User: The target is an alpha-D-phosphohexomutase C-terminal domain-containing protein from Gammaproteobacteria, possibly just one domain of it: MIPWLLVAGIMSSSGKPLSELVNDRMKLFPCSGEINRKLTDPRGALEVIREHYSADALCVDETDGLSFEFTDWRFNLRMSNTEPVIRLNVESRGDPALMTKQTDEILALLKDQ

The starting design is a 75-residue minibinder: SLAAQARKHEIRYEFALAQAIRLAVEYQEVKARGDSREDKRERRRIMRKLRRLIRKYRKNKRMHEMYERLVAAAA

Where do they meet?

Advisor: The binder's first two helices cover a hydrophobic, helical patch of the target (P3, W4, L6, I10, M11) and a more polar stretch of strands and loops (including F29, D64, R74, R78, E91, R93). All structures and binding changes here are computed, not measured. Each variant is compared with the parent, the best design so far.

User: In helix 2, K49 lies against target D64 and forms a salt bridge with it. What does K49D do?

Advisor: It is predicted to be deleterious. Aspartate puts a negative charge beside D64, probably turning attraction into repulsion. Binder E42 also loses its salt bridge to target R78.

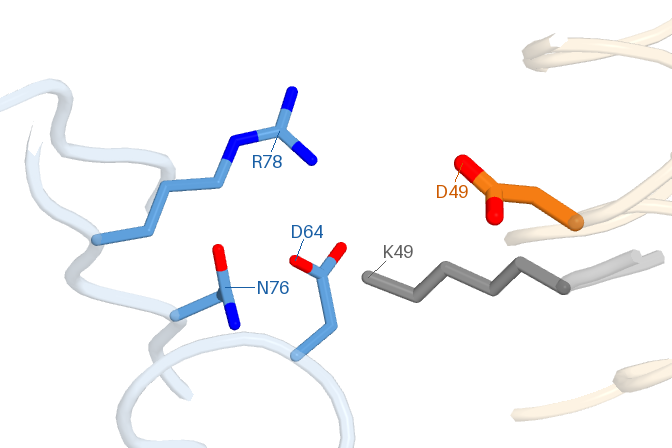
K49D near target D64, N76 and R78, with the old side chain gray, the new one orange and target residues blue. Each close-up shows one of several predicted models, with close polar atoms joined by dashes; a bond that most other predictions lack is treated as absent in the text.

User: In helix 1, Q19 hydrogen-bonds to target R74, while I21 nestles against target M11, V22, R25 and M26. What about Q19R with I21L?

Advisor: The variant is far inferior by the score, with no reliable placement on the target. Arginine may repel R74, or leucine may fit poorly; the effects cannot be separated.

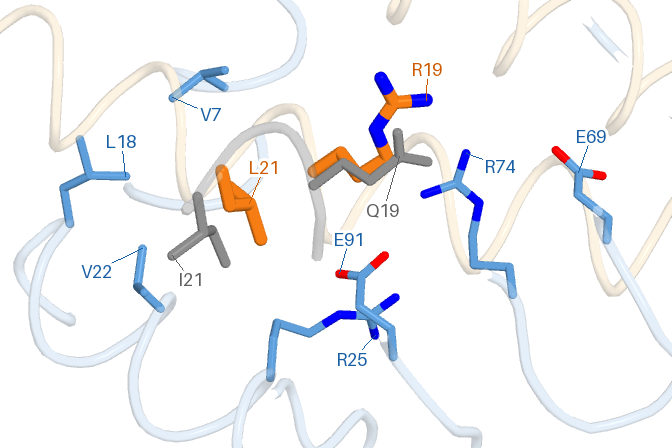
Q19R and I21L, with target residues including V22, R25 and R74.

User: Binder R7 sits near the like-charged target R93, and L17 contacts target I10, M11 and R25. How do R7M and L17T fare?

Advisor: Together they are predicted to be neutral, so the parent stays. M7 makes no lasting contact, and T17 keeps only R25. Relieved repulsion might offset the lost packing.

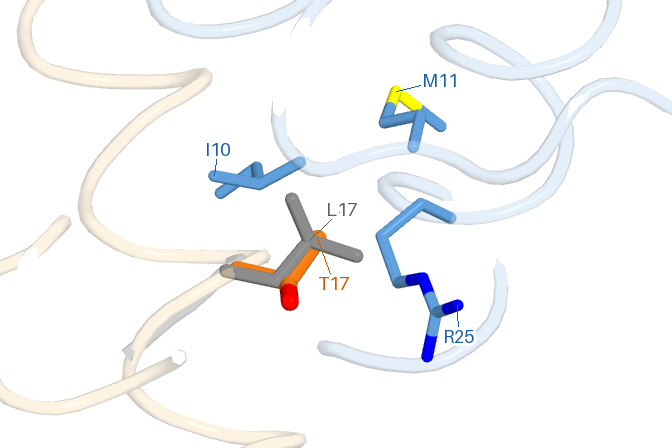
L17T beside target I10, M11 and R25.

User: L50, in helix 2, rests on target P3 and L6. And L50F?

Advisor: It is inferior by the score. The ring additionally reaches target V7, but binder L17 loses target M11, and the bridge from binder E42 to target R78 disappears. The extra bulk may shift the binder.

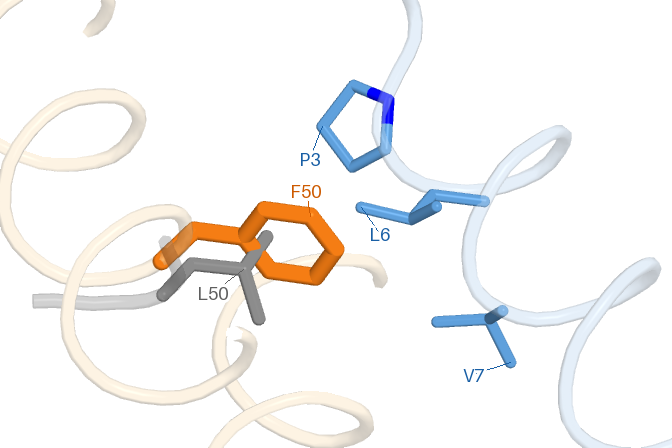
L50F with target P3, L6 and V7.

User: Binder A18 touches target F29, and K49 pairs with target D64. What comes of A18H plus K49I?

Advisor: The pair is predicted to be deleterious. H18 gains a hydrogen bond to target E91, but I49 touches D64 without a salt bridge, and binder F15 loses E91. Either the missing charge or crowding by histidine could be responsible.

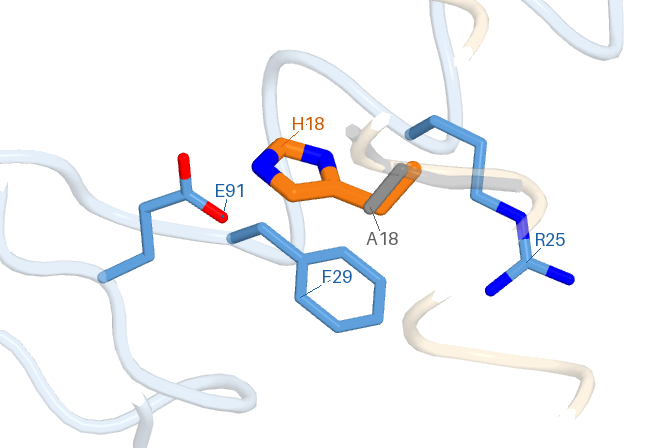
A18H among target R25, F29 and E91.

User: Binder R45 bridges to target D64 while lying against the like-charged target R78. What happens with R45E?

Advisor: This substitution is inferior by the score. Glutamate finds no steady partner, even with R78 nearby, and binder E42 loses its bridge to R78. Pairing with D64 seems to outweigh any repulsion the arginine suffers.

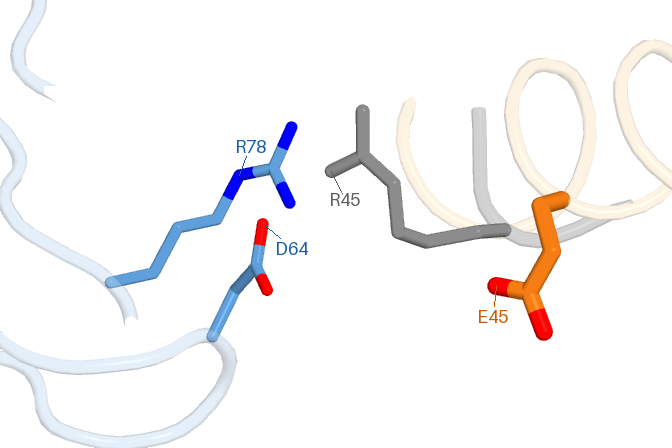
R45E with target D64 and R78.

User: Binder R12 only grazes target L58, C59 and E69, and binder R58 grazes target I10. What about R12E with R58M?

Advisor: The variant is predicted to be strongly deleterious, and no convincing complex emerges. Such faint contacts hardly explain that, though E12 might repel E69.

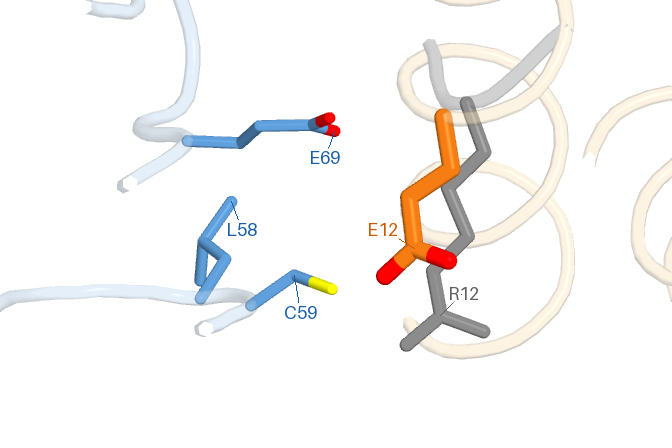
R12E near target L58, C59 and E69.

User: E26, in helix 1, is near the like-charged target E34, and R41, in helix 2, just brushes target N81. How do E26R and R41H do?

Advisor: The variant is superior by the score and becomes the parent. R26 only skims E34, while H41 hydrogen-bonds to N81. Removing the repulsion and adding the bond could both help, but neither is tested alone.

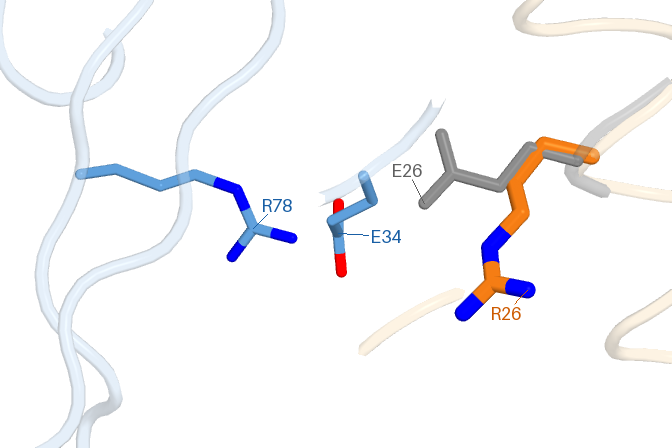
E26R with target E34 and R78.

User: Binder F15 sits among target F29, W73, R74, E91 and R93. What does F15Y change?

Advisor: It is predicted to be beneficial and is carried forward. Tyrosine keeps most of the packing, trades E91 for target E69, and hydrogen-bonds to the target backbone at F70, T71 and W73. Its hydroxyl probably satisfies polar groups that phenylalanine cannot.

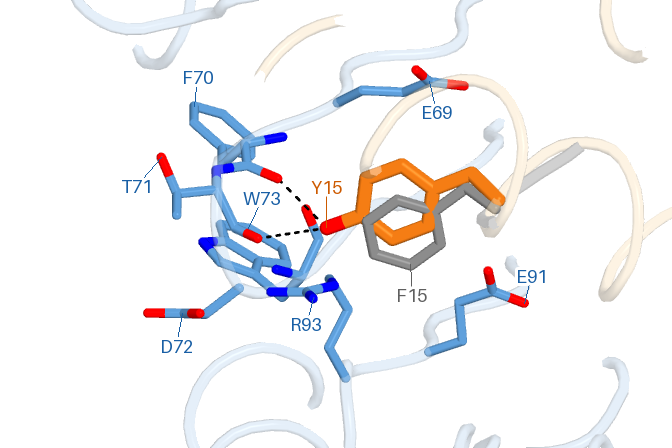
F15Y with target residues including F70, T71 and W73.

User: Binder R22 contacts target M26 and C31, hydrogen-bonds to the target's F29 backbone and bridges to its E91. And R22Q?

Advisor: By the score, it is inferior. Glutamine touches C31 and E91 but makes neither polar link, and a new bridge from binder R26 to target E34 does not compensate. Arginine's reach and charge both appear useful.

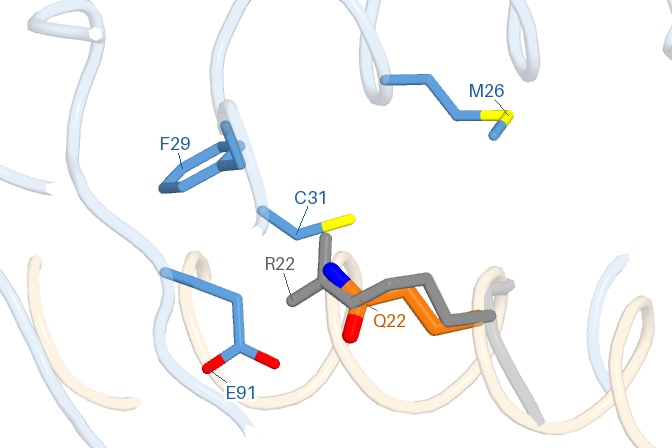
R22Q amid target M26, F29, C31 and E91.

User: In this parent, L50 contacts target P3, and R52 hydrogen-bonds to target T63. What about L50F with R52K?

Advisor: The combination is far inferior by the score. F50 adds target L6 and V7, and K52 keeps T63 while bridging to target D61. Yet binder I11, Y15 and L17 each lose a contact, so local gains may come at the expense of helix 1. L50F is unfavorable alone, but lysine's share is unknown.

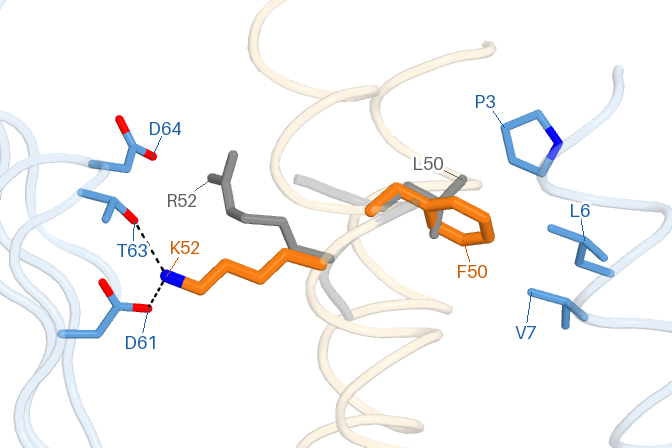
L50F and R52K, with target P3, L6, V7, D61, T63 and D64.

User: Binder I11 leans on target T71. How does I11Q fare?

Advisor: It is predicted to be strongly deleterious, leaving the binder without a dependable docking position. A branched, nonpolar side chain may be needed against this loop, although so modest a contact does not fully explain the drop.

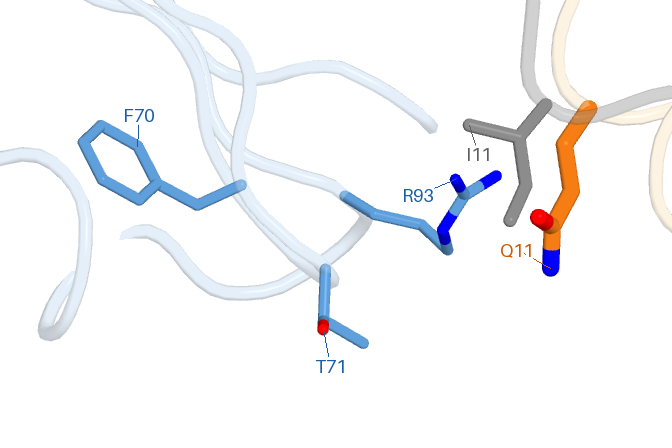
I11Q near target F70, T71 and R93.

User: Binder K8 has no stable target contact, and A18 touches target F29. What do K8Y and A18S give?

Advisor: This variant is superior by the score and is the new parent. Y8 brushes target L58 and C59, while S18 keeps F29 and hydrogen-bonds to target E91. Binder I11 gains L58, and binder K56 switches from target E69 to D61. Serine may supply histidine's bond with less bulk, but the credit could also belong to Y8.

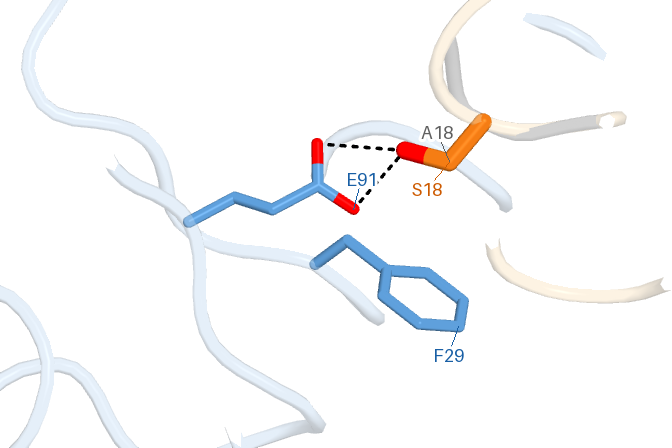
A18S beside target F29 and E91.

User: Binder Y15 bonds to the target backbone, and Q19 to target R74. What about Y15F with Q19P?

Advisor: The pair is predicted to be strongly deleterious. F15 packs extensively and P19 still touches R74, but their hydrogen bonds are gone. Proline may also distort helix 1.

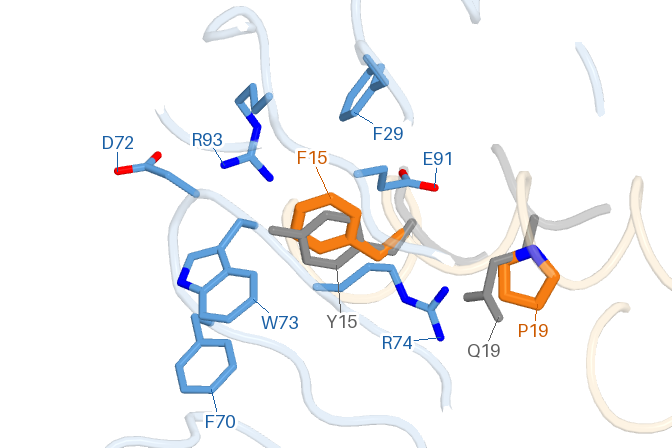
Y15F and Q19P, with target residues including F70, W73 and R74.

User: Binder R22 bridges to target E91, and R45 to target D64. How do R22A and R45K do?

Advisor: By the score, the variant is far inferior. A22 merely grazes target R25, and K45 holds no contact despite keeping its charge. Losing both bridges is the likely cause, and lysine may be too short to stand in.

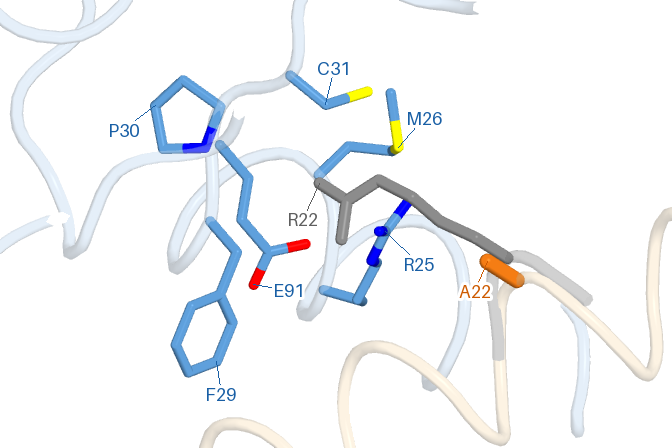
R22A with target residues including R25, F29 and E91.

User: Binder Y15 lies against target F29, E69, W73, R74 and R93, and Q19 bonds to R74. And Y15A with Q19L?

Advisor: These substitutions are together predicted to be strongly deleterious. A15 scarcely reaches E69 and R74, and L19 scarcely reaches R74. Removing the ring presumably leaves a gap, and neither new side chain can hydrogen-bond.

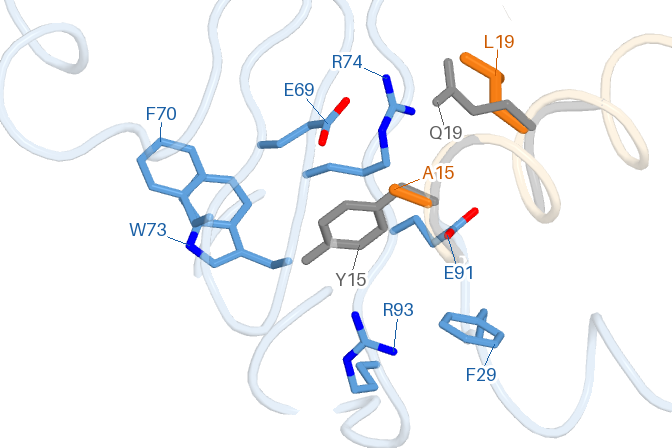
Y15A and Q19L, with target residues including F29, E69, W73 and R74.

User: Binder E14 touches target F29 and bridges to target R93, and Q19 bonds to target R74. What about E14M with Q19R?

Advisor: The result is far inferior by the score. M14 keeps F29 but loses the bridge, while R19 puts a positive charge beside R74. Both variants containing Q19R fare badly, which suggests repulsion without isolating it.

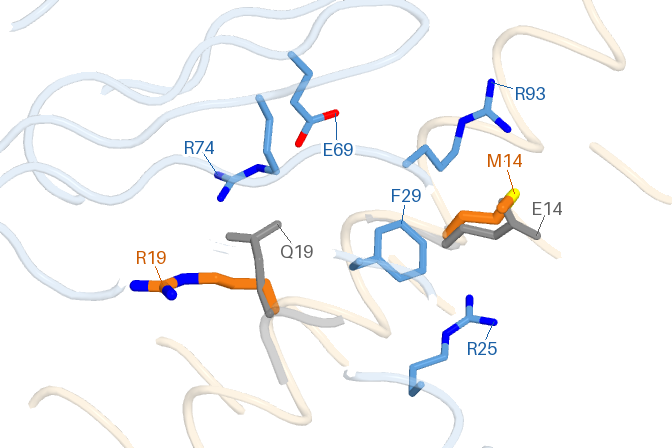
E14M and Q19R, with target residues including F29, R74 and R93.

User: Which design is best overall?

Advisor: The one carrying K8Y, F15Y, A18S, E26R and R41H, which is far superior to the start by the score and has a confidently modelled interface. Its sequence is: SLAAQARYHEIRYEYALSQAIRLAVRYQEVKARGDSREDKHERRRIMRKLRRLIRKYRKNKRMHEMYERLVAAAA

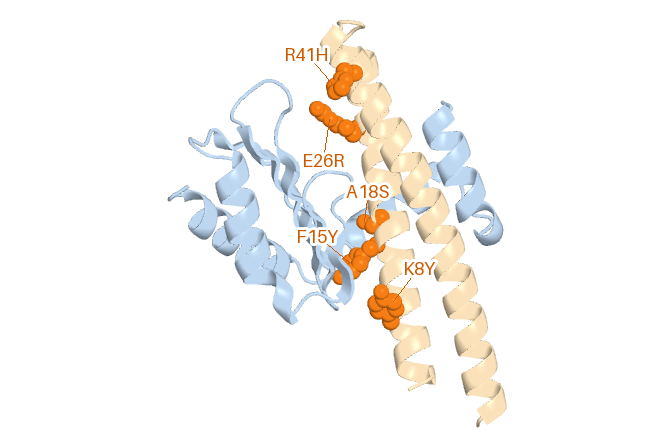
The final complex, with the target pale blue, the binder pale orange and side chains that differ from the start as orange spheres.

User: What does this target want from a binder?

Advisor: On helix 1, the predictions favor tyrosine at 15, bonding to the target backbone around T71, nonpolar isoleucine at 11, and arginine at 22, reaching target F29 and E91. On helix 2, they favor R45 and K49 facing target D64, and leucine at 50 on the hydrophobic patch. Binder I21, A24, V25 and I54 also cover that patch, though none is tested alone.

Evidence from paired substitutions is weaker. It supports glutamate at 14 for target R93, glutamine at 19 for target R74, a small hydrogen-bonding residue at 18, and keeping Y8, R26 and H41.

The predictions argue against acidic residues facing target D64, phenylalanine at 50, glutamine at 11 or 22 and, less certainly, arginine or proline at 19. Extra contacts at one position are not enough when the rest of the interface loses its fit.